# Reading the interface of a minibinder for a DUF3841 protein

The target was a DUF3841 domain-containing protein from Eubacterium pyruvativorans, possibly a single domain of it.

Target sequence: MNERVTMWSSQTPEVLDIIRRDGVSTVKRAYIRKKYGETAWIFLEAYDFMNGALRRKVPQPEGAESPVWMFRDPSRASMDASSVLLELSVPADQMICFDLREWQKILGLSFLGSREETAAFQRKLKRFGIREVSDVFGSGFYPSLRREVINSWQNLFSDTAIYEEYIQGAAWCIRKEWIISVTEGGQTNE

Starting design: MEEDPYKPTLEEDAAHLRFKLKFLVRKLRNNKDDEEGIEEWKKELKEFLKEIIDFFKRFERFIKRR

Predicted starting complex, target first:
Amino acid sequence: MNERVTMWSSQTPEVLDIIRRDGVSTVKRAYIRKKYGETAWIFLEAYDFMNGALRRKVPQPEGAESPVWMFRDPSRASMDASSVLLELSVPADQMICFDLREWQKILGLSFLGSREETAAFQRKLKRFGIREVSDVFGSGFYPSLRREVINSWQNLFSDTAIYEEYIQGAAWCIRKEWIISVTEGGQTNE
Amino acid sequence: MEEDPYKPTLEEDAAHLRFKLKFLVRKLRNNKDDEEGIEEWKKELKEFLKEIIDFFKRFERFIKRR
Repeated sequence: MNERVTMWSSQTPEVLDIIRRDGVSTVKRAYIRKKYGETAWIFLEAYDFMNGALRRKVPQPEGAESPVWMFRDPSRASMDASSVLLELSVPADQMICFDLREWQKILGLSFLGSREETAAFQRKLKRFGIREVSDVFGSGFYPSLRREVINSWQNLFSDTAIYEEYIQGAAWCIRKEWIISVTEGGQTNE
Repeated sequence: MEEDPYKPTLEEDAAHLRFKLKFLVRKLRNNKDDEEGIEEWKKELKEFLKEIIDFFKRFERFIKRR
């Protein structure tokens, strides 16, 4: 069965041009370094986790190195005057979905767990003299703690129902045949 | 085709700004006795404030669409 899900993704006009010309657009890992500069290593940690999760469900196409983001609620897609909003019909087997609020915690390199588990982990950090969980990742001194944090991120994919306004999706690409509609951004006050 | 094809999500912008603030605070503490370092820190702070303003403009538009 090939179920489809309507998703929205805000993209640049350049991405739309690539999709129209080539039939598909993908993200390169090098773009993340350029985009974020000194914070890039943080995003690469989170993205490496998501890449692993996506790869387990969706075969990784040639040239795709990082996820493309999409949302069930179009109001969650960021828009500005230079953006286009893509309404997409996406095969369910070509993406994974998760709660964007929990994903935001992973983007901060936070531990994901129950209240009890999180409290226990915070006490462990305190015993090691670690003020912030992100410091577990940068130094190389805490490989066991780093693994523990990354392992906790599996909770992103719990069976808990997610309100539609919080559903975010990850896919390897956007394909031309997925596009239902295109809405262009308007002028904005700056 | 070599342009950066993807803009950050609102959540990614928020995460980026949180870490930049953390880095700015750390740099201030590390440079508190270095006059040249403090001047460079002030330039970085001004750039961060511009990013904060841009983020709030995105966030405001996001709220208005609801």

The 66-residue binder began with a loop, followed by two helices. The loop lay along the target's Tyr31, Lys35 and Tyr36. The first helix ran across the target's Phe43, Leu107 and Ile42, with salt bridges toward its far end, while the second reached the target's Ser75, Arg76 and Ser78.

All structures and binding effects here were computed, not measured, and may be mistaken. Each mutant was made from the best design so far and compared with it.

## 1. F23R

The binder's Phe23, in the first helix, rested against the target's Glu38, Thr39 and Ile42. With arginine there, predicted affinity was lower, and the change was dropped. The mutant could not be placed reliably on the target. Although arginine might have paired with Glu38, a flexible, charged side chain probably replaced the flat, nonpolar ring poorly.

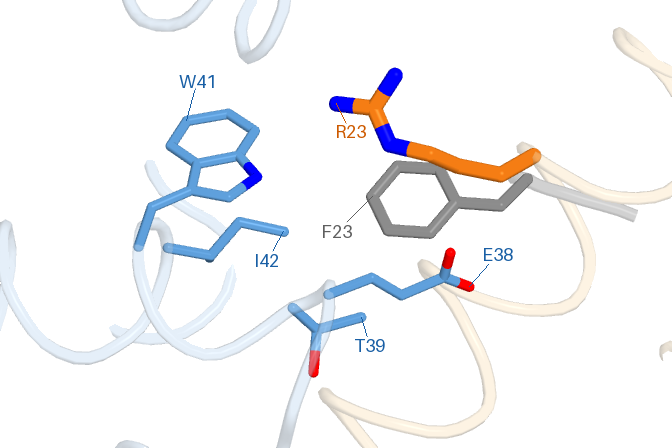
F23R beside the target's Glu38, Thr39, Trp41 and Ile42, with the old side chain in gray, the new one in orange and target residues in blue. Dashes in these pictures mark polar contacts in a single prediction; the text counts only contacts that most of the models share.

## 2. P8L and E12T

In the binder's loop, Pro8 touched the target's Lys35 and Tyr36. Glu12, in the first helix, lay against the target's Phe43 and Leu107 and hydrogen-bonded to Tyr47 and Trp69.

The pair ranked worse and was discarded. No dependable bound structure emerged. Threonine may have been too short to reach glutamate's partners, but the leucine could also have contributed.

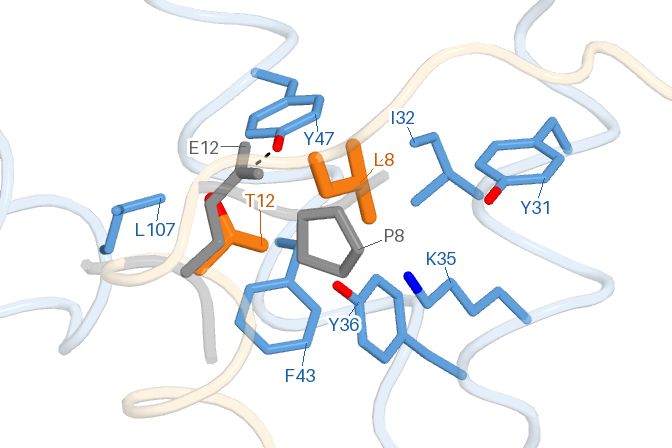
P8L and E12T among the target's Lys35, Tyr36, Phe43, Tyr47 and Leu107.

## 3. R18L and F23H

Both changes fell in the binder's first helix, where Arg18 grazed the target's Gly108 and Phe23 covered Glu38, Thr39 and Ile42. Together they were predicted to diminish binding, so neither was kept. The binding position was again uncertain. Histidine's smaller, more polar ring may have suited Ile42 poorly, although its effect could not be separated from that of R18L.

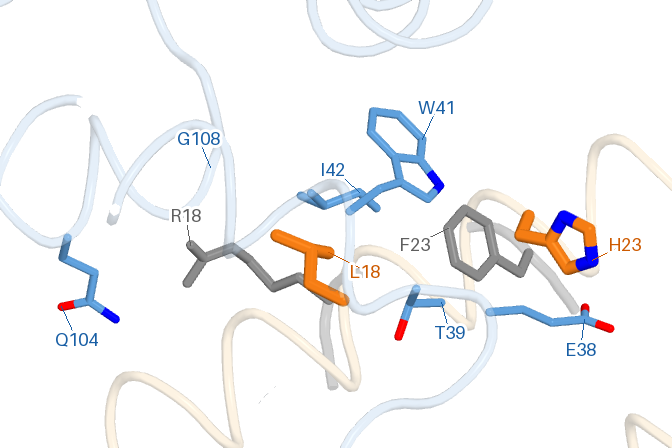
R18L and F23H with the target's Glu38, Thr39, Ile42 and Gly108.

## 4. E12D and R61I

The binder's Glu12 hydrogen-bonded to the target's Tyr47 and Trp69, while Arg61, in the second helix, made only glancing contact around Met79 and Asp80. The mutant ranked about the same and was not adopted.

Asp12 retained the bond to Tyr47 and the packing against Phe43 and Leu107, but no longer bonded to Trp69. Ile61 leaned on the target's Asp80. Elsewhere, the binder's Asp13 gained a hydrogen bond to the target's Tyr36, and the binder's Pro5 lost one to the target's Thr12. Gains and losses may have balanced.

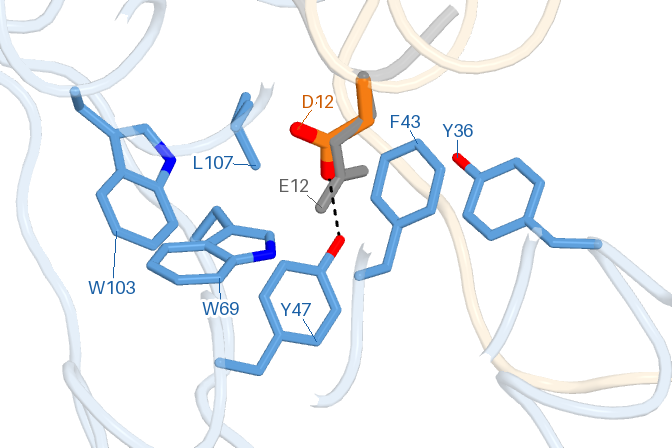
E12D near the target's Phe43, Tyr47, Trp69 and Leu107.

## 5. D4T

Asp4, in the binder's opening loop, only brushed the target's Tyr31 and Lys35. Threonine gave a higher predicted affinity, making this the best design so far.

Thr4 settled against the target's Lys34, and the binder's Tyr6 gained contact with the target's Tyr36. Threonine's methyl group can rest on the hydrocarbon stem of a lysine, which may have seated the loop better than aspartate's charge did.

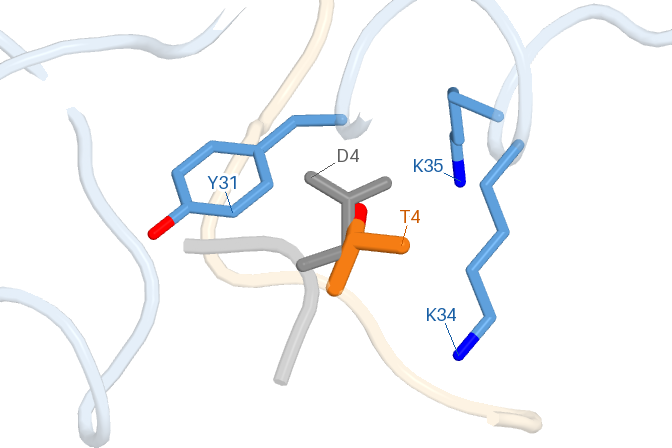
D4T next to the target's Tyr31, Lys34 and Lys35.

## 6. T4R and K20R

The binder's Thr4 lay on the target's Lys34, and Lys20, in the first helix, skimmed Glu38 and Thr39. The double mutant was far inferior by the score and was rejected. Its placement on the target was unreliable. Arg4 would have brought positive charge near the target's Lys34 and Lys35, a plausible penalty, but K20R was never tested alone.

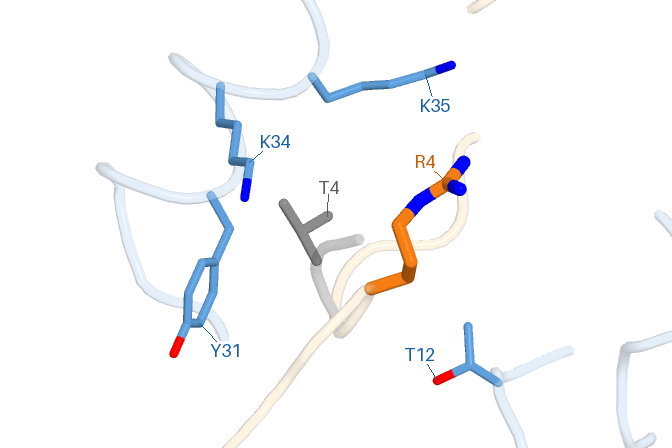
T4R with the target's Thr12, Tyr31, Lys34 and Lys35.

## 7. A14E

Ala14, in the binder's first helix, scarcely reached the target's Gln104. The predicted effect of glutamate was positive, and the change was carried forward. Glu14 formed a hydrogen bond to Gln104. The longer side chain presumably bridged a gap that alanine could not, offering an acceptor to the glutamine's amide.

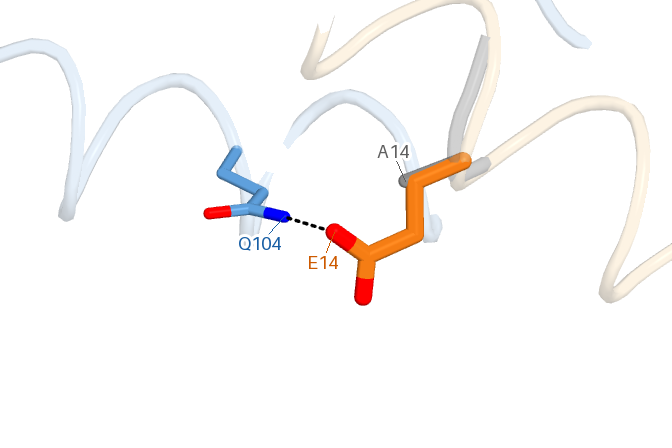
A14E and the target's Gln104.

## 8. F23M

This change returned to the binder's Phe23 and its patch of target residues, Glu38, Thr39 and Ile42. Predicted affinity was much lower with methionine, so phenylalanine stayed.

Met23 still touched Glu38 and Thr39 but lost Ile42, and the binder's Lys22 lost a salt bridge to the target's Asp135. Together with the arginine and histidine mutants, this suggested that the site needed a broad, nonpolar ring, and that hydrophobicity alone was insufficient.

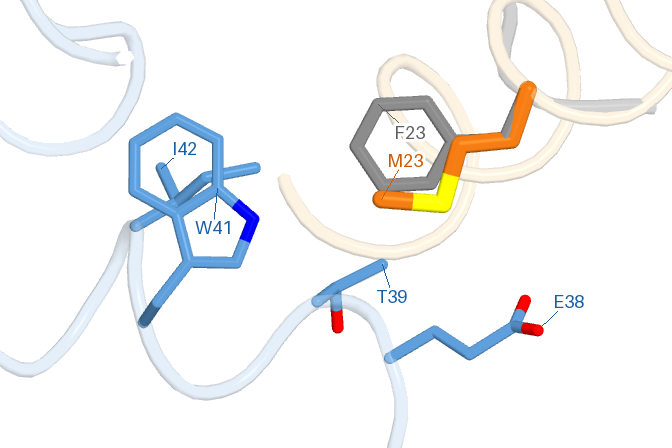
F23M against the target's Glu38, Thr39, Trp41 and Ile42.

## 9. E2K and A15V

Glu2, near the start of the binder's loop, had slight contact with the target's Tyr31. Ala15, in the first helix, sat against Phe43 and Leu107. The combination was predicted to boost binding and became the best design so far.

Val15 kept both partners, while Lys2 merely grazed the target's Lys34. The binder's Thr4 gained contact with the target's Lys35, and the binder's Glu11 gained a salt bridge to Arg76 and a backbone hydrogen bond to Gln104. Valine may have filled the hydrophobic site more fully, though neither change was isolated.

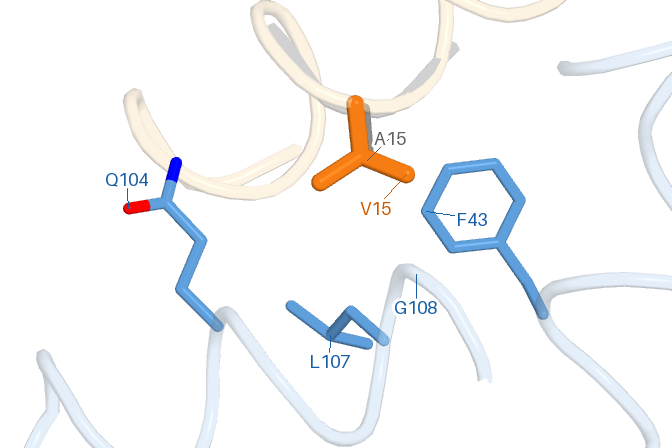
A15V beside the target's Phe43, Gln104, Leu107 and Gly108.

## 10. V15L and R58K

The binder's Val15 contacted the target's Phe43 and Leu107, and Arg58, in the second helix, hydrogen-bonded to Ser78. This mutant ranked worse and was set aside.

Leu15 extended to the target's Gly108, whereas Lys58 lost the hydrogen bond. The binder's Glu11 lost its contact with the target's Leu100 and its backbone bond to Gln104, although the binder's Tyr6 and Arg65 gained contacts. Leucine's bulk may have shifted the helix, or the lost Ser78 bond may have mattered.

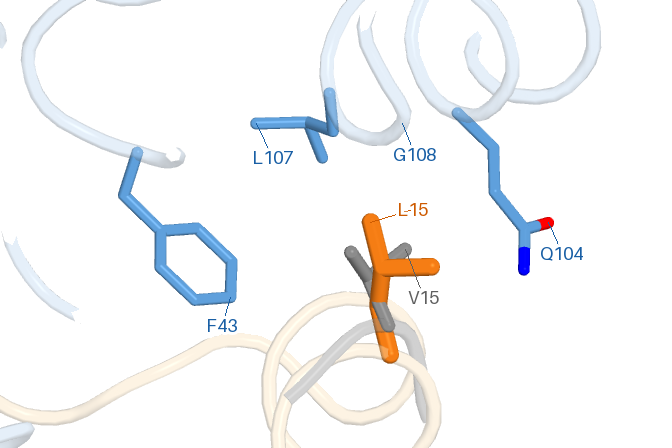
V15L with the target's Phe43, Gln104, Leu107 and Gly108.

## 11. P8S and H16Y

The binder's Pro8 lay against the target's Lys35 and Tyr36. His16, in the first helix, touched Tyr36, Thr39 and Phe43 and hydrogen-bonded to Thr39. The mutant was superior by the score, and both changes were kept.

Tyr16 held the same neighbors without the hydrogen bond, and Ser8 made only light contact. The binder's Tyr6 and Leu10 gained packing against the target's Lys35 and Ser78, respectively, while the binder's Glu12 lost a bond to Tyr36. A larger ring may have suited the aromatic patch, or serine may have let the loop settle.

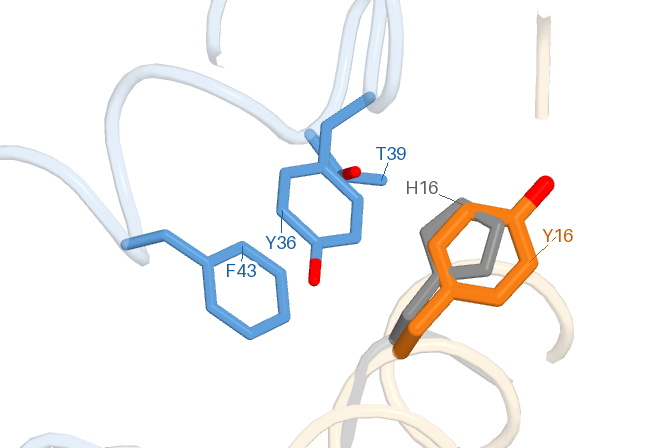
H16Y among the target's Tyr36, Thr39 and Phe43.

## 12. E60I

Glu60, in the binder's second helix, had no lasting contact with the target. Isoleucine left predicted affinity essentially unchanged and was not retained. It found no steady partner either, which probably explained the result. Elsewhere, the binder's Lys64 gained contact with the target's Glu190, and the binder's Arg66 lost a salt bridge to Asp73.

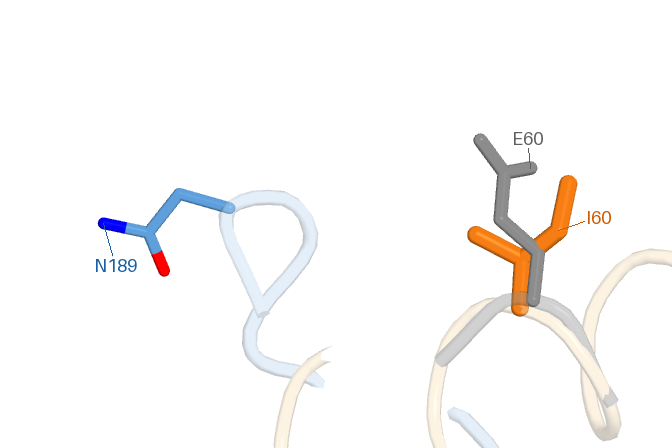
E60I and the target's Asn189.

## 13. R61I

By now the binder's Arg61 hydrogen-bonded to the backbone of the target's Met79 and rested on Asp80. The predicted effect of isoleucine was neutral, and arginine remained. Ile61 lay against the target's Met79 and Gly186, while the binder's Phe23 lost contact with Ile42. Nonpolar packing may have compensated for the missing bond.

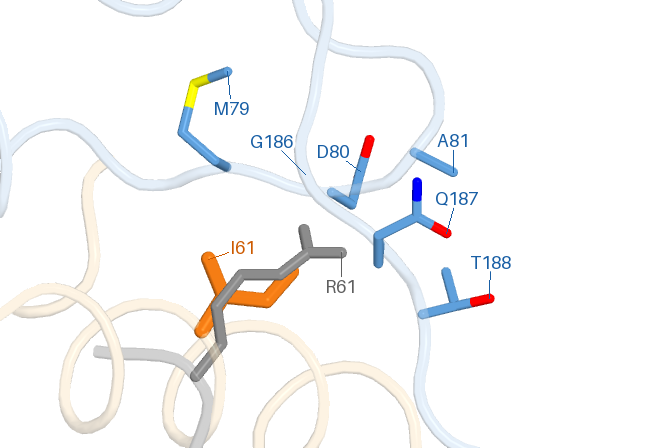
R61I near the target's Met79, Asp80, Ala81 and Gly186.

## 14. E39K and R61I

Both sites lay in the binder's second helix: Glu39 had no stable target partner, and Arg61 engaged the target's Met79 and Asp80. The pair ranked about level with the best design so far and was not taken up. Lys39 stayed clear of the target, and Ile61 touched Met79. The charge reversal apparently mattered little away from the interface.

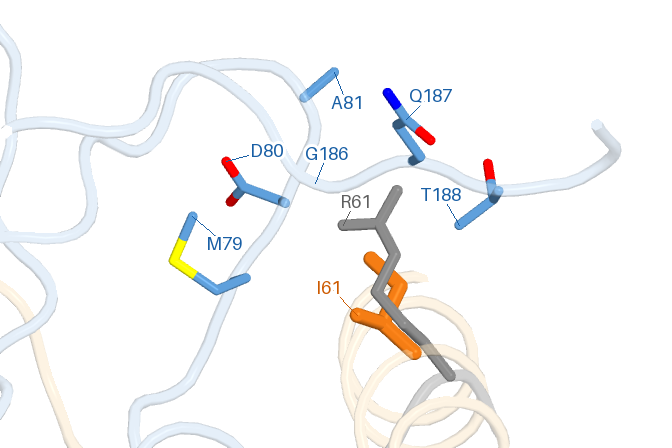
R61I with the target's Met79, Asp80, Gly186 and Thr188.

## 15. Y6F

Tyr6, in the binder's loop, nestled among the target's Val27, Ile32, Lys35, Tyr36 and Tyr47. It hydrogen-bonded to Tyr47 and Trp69 and, through its backbone, to Lys35. Phenylalanine was comparable by the score, so tyrosine stayed.

Phe6 lost the side-chain hydrogen bonds and exchanged Ile32 for Tyr31, but kept the other contacts. The binder's Glu12 also gained packing against Tyr47. The ring therefore seemed more important than its hydroxyl.

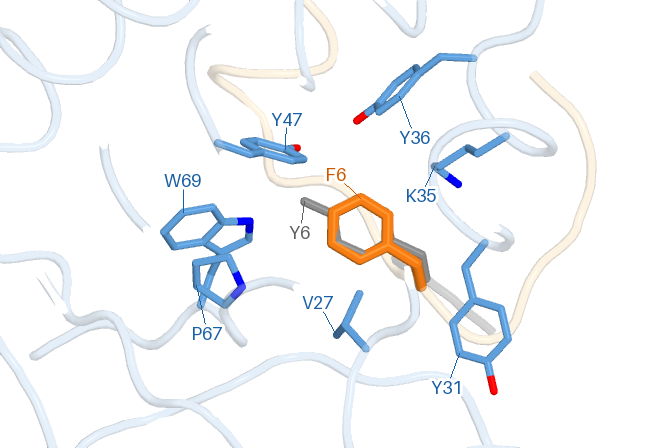
Y6F among the target's Val27, Tyr31, Lys35, Tyr36, Tyr47 and Trp69.

## 16. R66K

The binder's last residue, Arg66, formed salt bridges with the target's Asp73 and Glu165, close to the like-charged Arg76. Lysine made little difference to predicted affinity and was not adopted. It kept the Asp73 bridge, lost Glu165 and remained near Arg76. At a probably mobile chain end, either positive side chain appeared adequate.

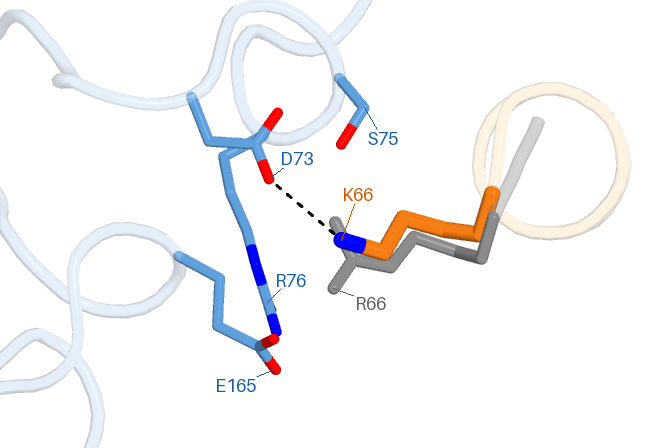
R66K beside the target's Asp73, Ser75, Arg76 and Glu165.

## What the target wanted

The best design overall was mutant 11, carrying E2K, D4T, P8S, A14E, A15V and H16Y. It ranked far better than the starting design, and its interface was predicted with confidence.

Final design: MKETPYKSTLEEDEVYLRFKLKFLVRKLRNNKDDEEGIEEWKKELKEFLKEIIDFFKRFERFIKRR

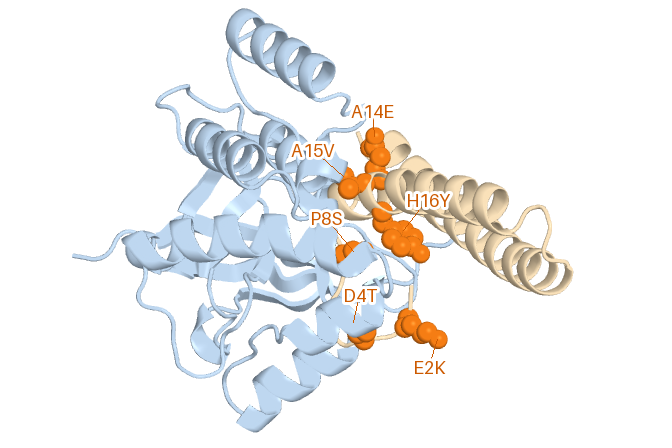
The final complex, with the target in pale blue, the binder in pale orange and side chains that differ from the start as orange spheres.

The predictions favored nonpolar and aromatic side chains along the binder's first helix. Phenylalanine at 23, over the target's Thr39 and Ile42, had the clearest support. Valine at 15, against Phe43 and Leu107, and tyrosine at 16, against Tyr36 and Phe43, were each favored as part of a pair. The binder's Phe19 extended this face but was never varied.

Among polar contacts, the predictions favored glutamate at binder position 14, reaching the target's Gln104, and were consistent with an acid at 12, facing Tyr47. In the loop, they favored threonine at 4 beside the target's Lys34 and accepted either tyrosine or phenylalanine at 6. Binder positions 39, 60, 61 and 66 tolerated the changes tried without predicted gain.

Above all, the predictions argued against replacing the binder's Phe23. Arginine at 4, threonine at 12 and leucine at 15 also warranted caution, although each was tested only alongside another change.